Student: I'm looking at a site on UPF0235 protein HRbin27_00914, a bacterial protein, and its chemistry pulls two ways. Greasy leucines sit among acids, arginines and polar side chains, across both helices and strands. A binder has to cover the grease without leaving the charged and polar groups unsatisfied. My starting point is a nanobody, and I number each chain sequentially from its first residue.

Target: MSLQLTEHRDGSIEFWVHLQPRAARTELAGLRDGALVVRVQSPPVDGAANEALRRFLAELLHVPSRQIAITAGARCRRKRVRVAGVRASDLRQLTASDADD
Starting nanobody: QVQLVETGGGLVQAGGSLRLSCVASGGTSNIFFNGWFRQAPGKERDFVAGIFWGSGYTYYQDSVKGRFTISRDNAKNTVYLQMNSLKPEDTAVYYCKATVIIRTPGILAKEVWGRGTLVTVSS

Backbone model:
């Protein structure tokens, strides 16, 4: 199973996130149905969880948090995320379970 | 356990050049990202340049664009920072950073830092 990515003309990349709040630590927790599973420590208050997700991804991908937007599912655990300033190959590398042949 | 060792710092005249090296050892196949950061006395540690290990994609702080170049040699597990047209404002301790991905049942990201190398640019 690989991360399903949408690449836009402006170089930004979109993908689904399955967000799990109230976690013991903030971490990537794998893939589910082509979506990135992310755990965050924040309480399950919509704004706090969304901000924790954006902060985590910004730190992980080394882009400013303003380059990360939640474009759908702001009140849902399944969220659509758009990121500028990274390449699709780098995102796929994060979630590779094995090295490709 | 990834370890990072920086070399190449020293004293240089304004307008001069230095090349910093960051040699990685231990578990280096799990490195996702390398970065150079710097800390001047009394200031916070600031980002300078970064490179994604897999793709080789690079990016830079605006103040160093056109003067500094980050590069990598995967065979030597080494990341370089070529610093040209140095200014007194570039004086700082330069730190190498790696973001290491640990693939257990989950996927964790860990930051590893070198001890730093001092760069002094005299006017």
């Amino acid at each position: 199973m690989s991360l399903q990515l949408t690449e836009h003309r402006d170089g930004s990349i979109e993908f689904w996130v399955h967000l799990q709040p109230r976690a013991a630590r903030t971490e990537l927790a794998g893939l589910r149905d082509g979506a990135l599973v992310v755990r965050v420590q924040s309480p399950p208050v919509d704004g706090a969880a969304n901000e924790a997700l954006r902060r985590f991804l910004a730190e992980l991908l080394h882009v400013p948090s303003r380059q990360i937007a939640i474009t759908a599912g702001a009140r849902c655990r399944r969220k659509r995320v758009r990121v500028a300033g990274v390449r699709a190959s780098d995102l796929r590398q994060l979630t590779a379970s094995d090295a490709d042949d | 356990q990834v370890q990072l060792v920086e070399t190449g710092g020293g004293l240089v005249q304004a307008g001069g050049s230095l090349r910093l090296s960051c040699v990685a050892s231990g578990g280096t196949s799990n490195i996702f990202f390398n970065g150079w950061f710097r800390q001047a006395p009394g200031k916070e540690r600031d980002f300078v340049a970064g490179i994604f290990w897999g793709s080789g994609y690079t990016y830079y702080q605006d103040s160093v664009k056109g003067r500094f170049t980050i590069s990598r040699d995967n065979a030597k597990n080494t990341v370089y920072l070529q610093m040209n047209s140095l200014k007194p404002e570039d004086t700082a301790v330069y730190y190498c950073k790696a973001t290491v991905i640990i693939r257990t049942p989950g996927i964790l990201a860990k930051e590893v830092w070198g001890r730093g190398t001092l760069v002094t640019v005299s006017s």

Tutor: Keep in mind that every structure and outcome here comes from computation; nothing was measured at the bench. For this starting design, the modelling doesn't even settle on a trustworthy way of docking. It is our first baseline, and each candidate is compared with the best design so far.

Student: Start with CDR3, the longest loop. In which direction does Gly106Arg push predicted binding?

Tutor: Nowhere; it is predicted to stay put, so the baseline is unchanged. Arg106 only grazes the target's Ala29, and with no reliable docking for Gly106 there is no earlier contact to compare. A long, charged side chain probably gains little from a small, nonpolar alanine.

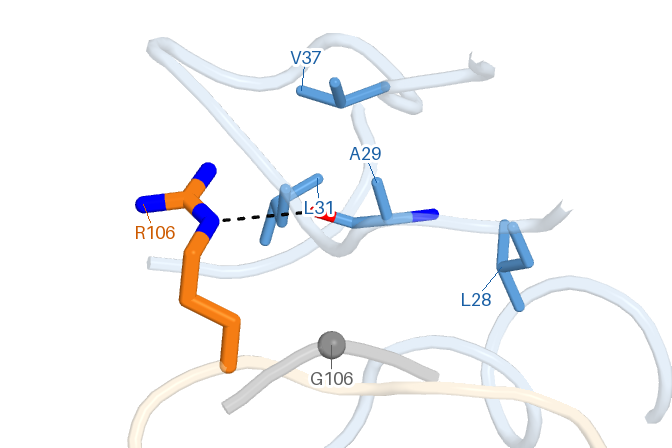
Gly106Arg on the binder, with the old side chain in gray, the new one in orange and the target's Leu28, Ala29, Leu31 and Val37 in blue. Each close-up shows one of several predicted models, with close polar atoms joined by dashes; the text goes by what most predictions agree on, which may be fewer bonds.

Student: Now CDR2. If the binder carried Gly54Ala, would its predicted binding to the target get stronger?

Tutor: Yes, it is predicted to get stronger, and this candidate becomes the baseline. The docking is now clear enough to read: Ala54 rests against the target's Ser89 and Gln93. The added methyl group plausibly fills a small space that glycine leaves empty.

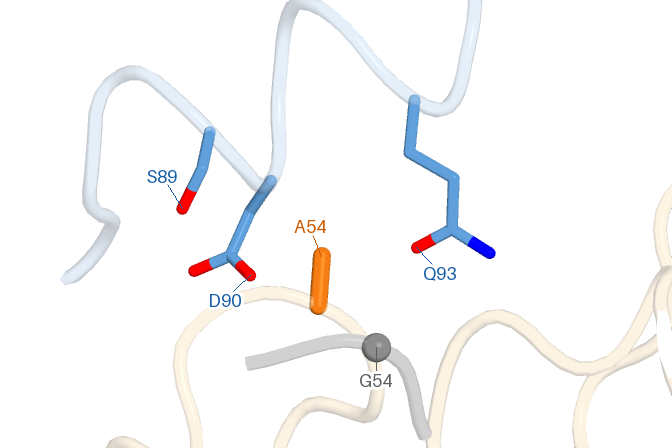
Gly54Ala on the binder, beside the target's Ser89, Asp90 and Gln93.

Student: In CDR1, does Phe32Leu bring about stronger predicted binding than that of the baseline?

Tutor: No, binding is predicted to weaken, so Phe32 stays. In the baseline its ring lies against the target's Leu61, Asp90 and Leu94. With Leu32 the model no longer gives a dependable docking. Leucine is still greasy but smaller and not aromatic, so it probably covers less of this patch.

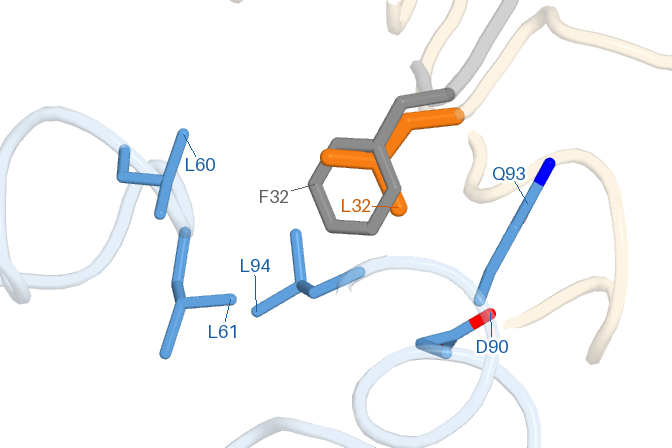
Phe32Leu on the binder, near the target's Leu60, Leu61, Asp90, Gln93 and Leu94.

Student: Back in CDR3, is the Leu108Tyr variant worth synthesizing if my goal is tighter binding?

Tutor: Probably not; predicted binding looks unchanged, and the baseline keeps Leu108. Both side chains lean on the target's Glu27. Tyrosine brings a ring and a hydroxyl, but no new contact appears, which may be why nothing is gained.

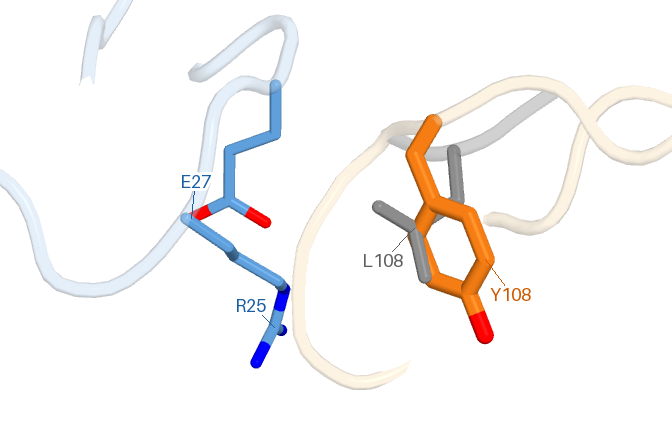
Leu108Tyr on the binder, with the target's Arg25 and Glu27.

Student: Categorise Asn30Ser, in CDR1: affinity-enhancing, affinity-reducing, or affinity-neutral?

Tutor: Affinity-neutral, by prediction, and the baseline stands. Asn30 has only a faint contact with the target's Asp98, and Ser30 has no lasting one. Losing so little probably costs little.

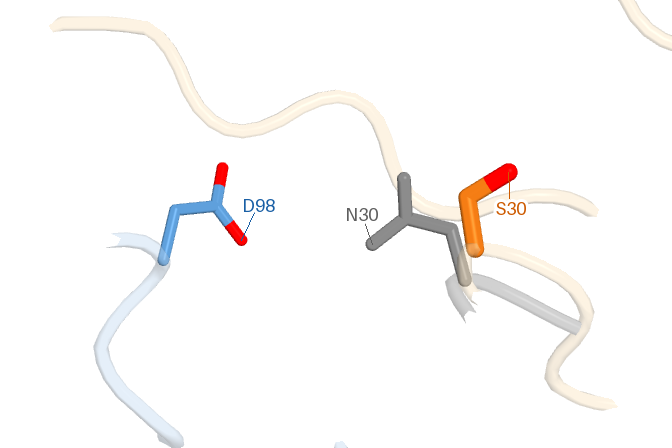
Asn30Ser on the binder, with the target's Asp98.

Student: In which direction does Ile107Val, in CDR3, push predicted binding?

Tutor: Nowhere; it is expected to stay level, and Ile107 is retained. Either residue pairs backbone to backbone with the target's Leu28 and also rests its side chain there. Valine is just one carbon shorter and equally greasy, so the near-tie makes sense.

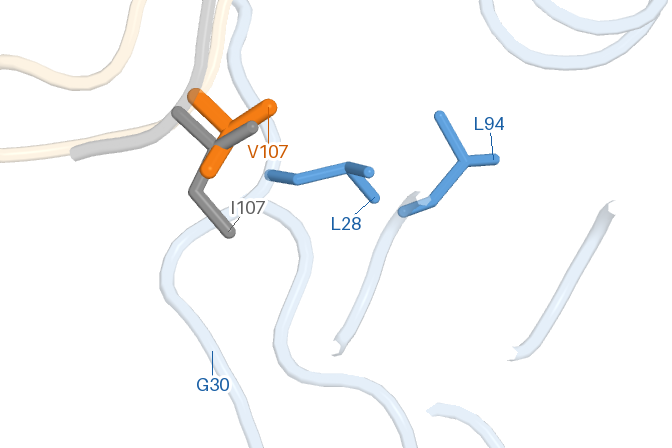
Ile107Val on the binder, beside the target's Leu28, Gly30 and Leu94.

Student: If the binder carried Phe52Asn, in CDR2, would its predicted binding to the target get stronger?

Tutor: No, it is predicted to weaken instead, and by a large margin, so Phe52 remains. Its ring covers the target's Leu61 and sits against Asp90. With Asn52 the docking can no longer be trusted. A small polar side chain is likely a poor replacement for a ring over leucine.

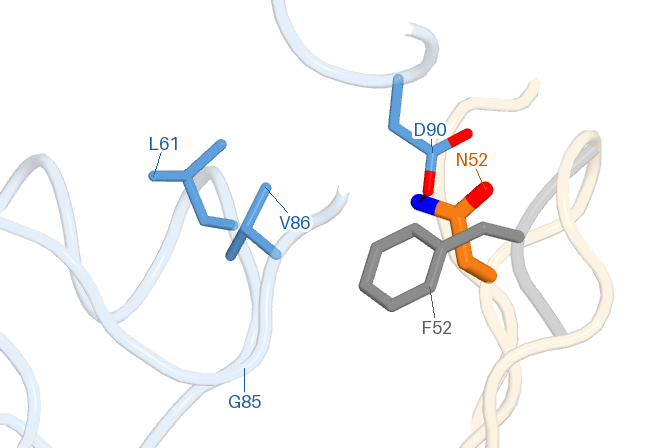
Phe52Asn on the binder, near the target's Leu61, Gly85, Val86 and Asp90.

Student: Next, a pair in CDR3. Does Ile101Leu plus Glu111Asp bring about stronger predicted binding than that of the baseline?

Tutor: Yes, stronger binding is predicted, and the pair enters the baseline. Residue 101 touches the target's Leu94 before and after, while residue 111 has no steady contact either way. The contacts don't explain the gain, and since the two substitutions came together, neither can be given the credit.

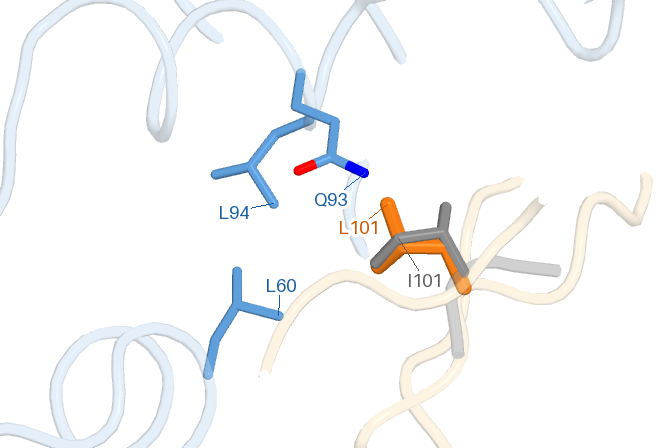
Ile101Leu on the binder, with the target's Leu60, Gln93 and Leu94.

Student: Is the Asn30Gly variant worth synthesizing if my goal is tighter binding?

Tutor: Probably not; predicted binding looks unchanged, and Asn30 stays in the baseline. Gly30 keeps the same faint contact with the target's Asp98. As with serine, the side chain here seems to matter little.

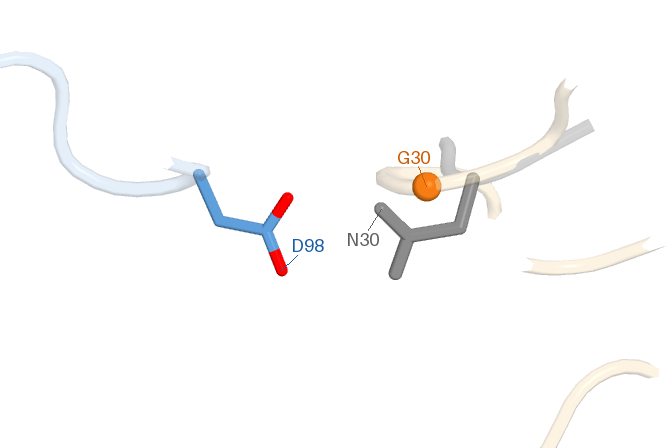
Asn30Gly on the binder, with the target's Asp98.

Student: Categorise Ala54Tyr, in CDR2: affinity-enhancing, affinity-reducing, or affinity-neutral?

Tutor: Affinity-reducing, by prediction, and strongly so; Ala54 is kept. It sits snugly against the target's Ser89 and Gln93, whereas Tyr54 leaves the model without a reliable docking. The likely reason is size: a bulky ring may not fit where a methyl does.

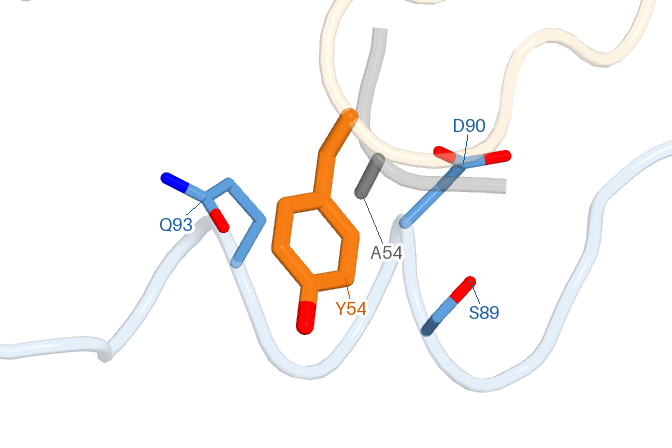
Ala54Tyr on the binder, near the target's Ser89, Asp90 and Gln93.

Student: In which direction does its neighbour's substitution, Ser55Gly, push predicted binding?

Tutor: Downward, with a large predicted loss, so the baseline holds on to Ser55. That serine touches the target's Arg87 and hydrogen-bonds to Asp90 through both its backbone and its side chain. With Gly55 the docking becomes unreliable. Glycine has no hydroxyl to offer the acid, which probably hurts.

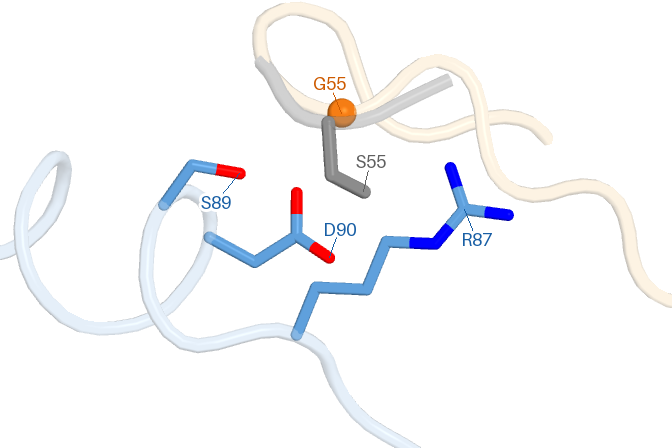
Ser55Gly on the binder, with the target's Arg87, Ser89 and Asp90.

Student: In CDR1, if the binder carried Phe33Lys, would its predicted binding to the target get stronger?

Tutor: Yes, it is predicted to get stronger, and Lys33 joins the baseline. Phe33 rests on the target's His62; Lys33 instead hydrogen-bonds through its side chain to the backbone of Glu59 and Leu60. Its positive charge probably also suits the neighbourhood of acidic Glu59. The docking moves, though, so other contacts change too: the binder's Ile107 now pairs with the target's Gly30, while Thr99 and Arg103 lose hydrogen bonds. The gain may not belong to the lysine contact alone.

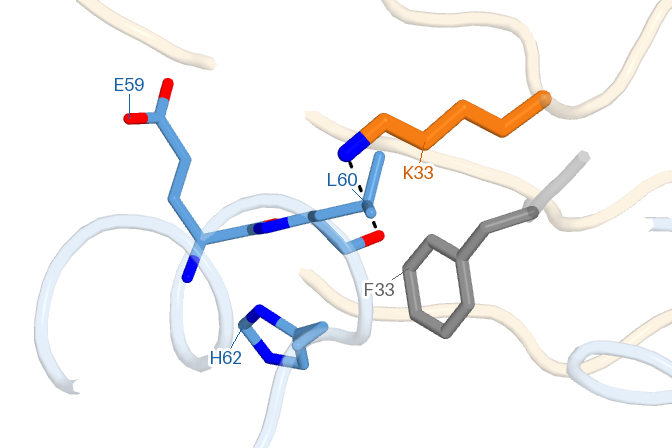
Phe33Lys on the binder, beside the target's Glu59, Leu60 and His62.

Student: In CDR2, does Tyr57Phe bring about stronger predicted binding than that of the baseline?

Tutor: Yes, stronger binding is predicted, and Phe57 is carried forward. Both rings lie against the target's Arg87, an arrangement that suits an aromatic and a cation. The tyrosine's hydroxyl has no recorded partner, so shedding it may spare the cost of burying a polar group. The binder's Leu108 does lose its touch on Ala29.

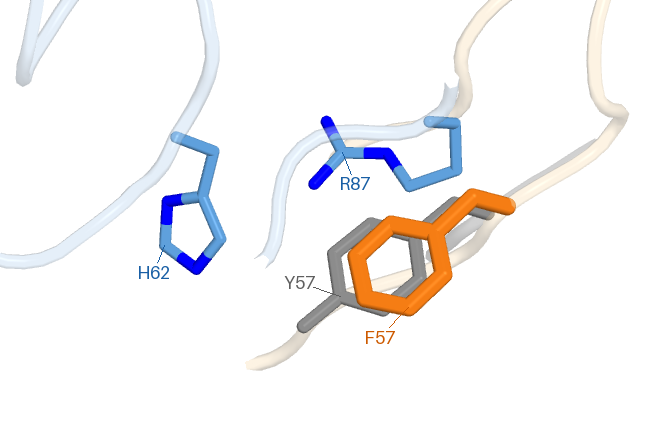
Tyr57Phe on the binder, with the target's His62 and Arg87.

Student: Let me revisit a CDR3 position. Is the Gly106Thr variant worth synthesizing if my goal is tighter binding?

Tutor: No, it probably binds worse, going by the prediction, and Gly106 stays. In the current baseline its backbone hydrogen-bonds to the target's Arg39; Thr106 gives that up for a slight brush with Ala29. The added side chain may disturb the backbone's approach. Arginine came out level here, but against a start with no settled docking, so it never tested this bond.

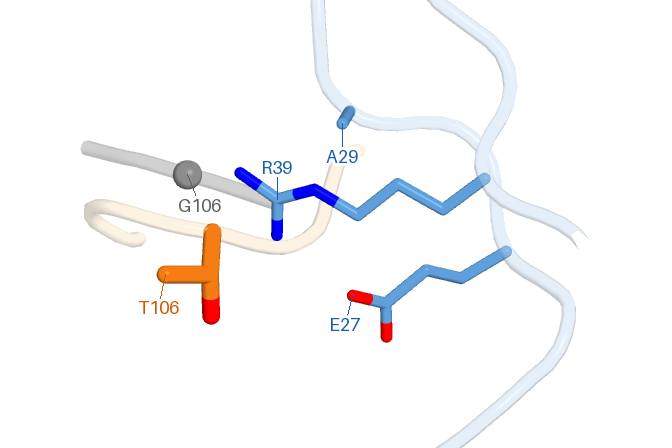
Gly106Thr on the binder, near the target's Glu27, Ala29 and Arg39.

Student: Categorise Lys97Arg, also in CDR3: affinity-enhancing, affinity-reducing, or affinity-neutral?

Tutor: Affinity-reducing, by prediction, so Lys97 remains. It has a marginal contact with the target's Glu59, and Arg97 has no steady one. The positive charge is the same in both, and so faint a contact hardly accounts for the drop. The cause stays open.

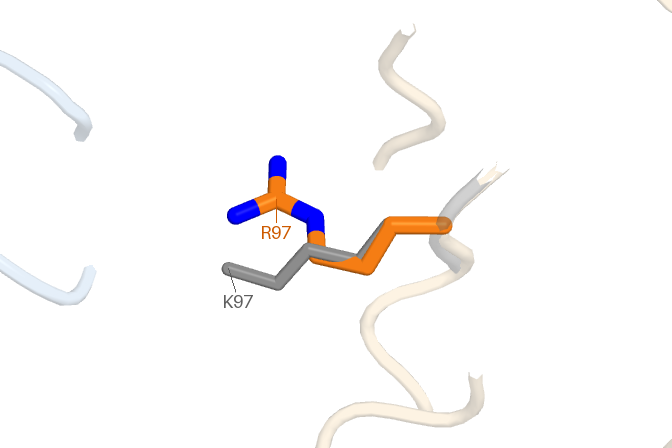
Lys97Arg, with the old binder laid onto the new pose; no target residue is close enough to be drawn.

Student: In which direction does Tyr59Gln, in CDR2, push predicted binding?

Tutor: Downward, by prediction, and the baseline keeps Tyr59. Its ring lies against the target's His62. Gln59 swaps that for side-chain hydrogen bonds to the backbone of Leu61 and His62, and the docking moves. Lys33 loses its bond to the backbone of Glu59, and Ala109 leaves Leu28, though Phe47 gains His62. The new polar contacts apparently don't repay the lost aromatic one and the rearrangement.

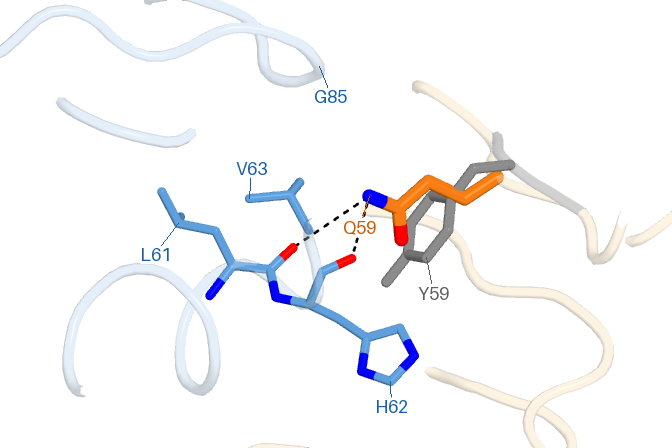
Tyr59Gln, with the old binder laid onto the new pose, near the target's Leu61, His62, Val63 and Gly85.

Student: So which design stands at the end?

Tutor: The baseline that took in Tyr57Phe. It carries Gly54Ala, Ile101Leu, Glu111Asp, Phe33Lys and Tyr57Phe, and is predicted to bind far better than the start, with moderate confidence in its modelled interface.

Final nanobody: QVQLVETGGGLVQAGGSLRLSCVASGGTSNIFKNGWFRQAPGKERDFVAGIFWASGFTYYQDSVKGRFTISRDNAKNTVYLQMNSLKPEDTAVYYCKATVLIRTPGILAKDVWGRGTLVTVSS

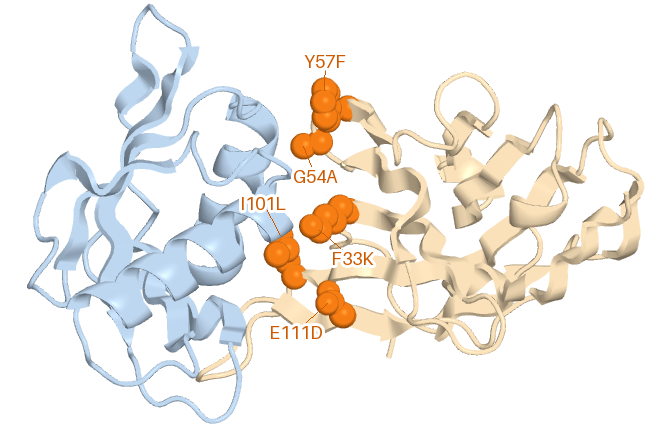
The whole final complex, with the target in pale blue, the binder in pale orange and the side chains that differ from the start as orange spheres.

Student: What does this target want from a binder, then?

Tutor: The predictions favor aromatic rings at 32 and 52, over the target's leucines and beside Asp90. They favor a ring at 59 against His62, and one without a hydroxyl at 57 against Arg87. Position 54 wants something small: alanine beats glycine, and tyrosine is far too much. Serine at 55 should stay, to meet Asp90. Lysine at 33 looks good for reaching the backbone of Glu59 and Leu60, though the docking moved with it.

In CDR3, keep glycine at 106 for its backbone bond to Arg39, and lysine at 97, though the reason there is unclear. Greasy residues at 107 and 108 suit the strand around Leu28, but valine at 107 or tyrosine at 108 came out level when tried. Leucine at 101 touches Leu94, but its benefit can't be separated from that of Asp111. Position 30 tolerates change, so there is little to gain there. Above all, avoid trading the rings at 32, 52 and 59 for the smaller or polar side chains tried there, crowding 54, or stripping the hydroxyl from 55.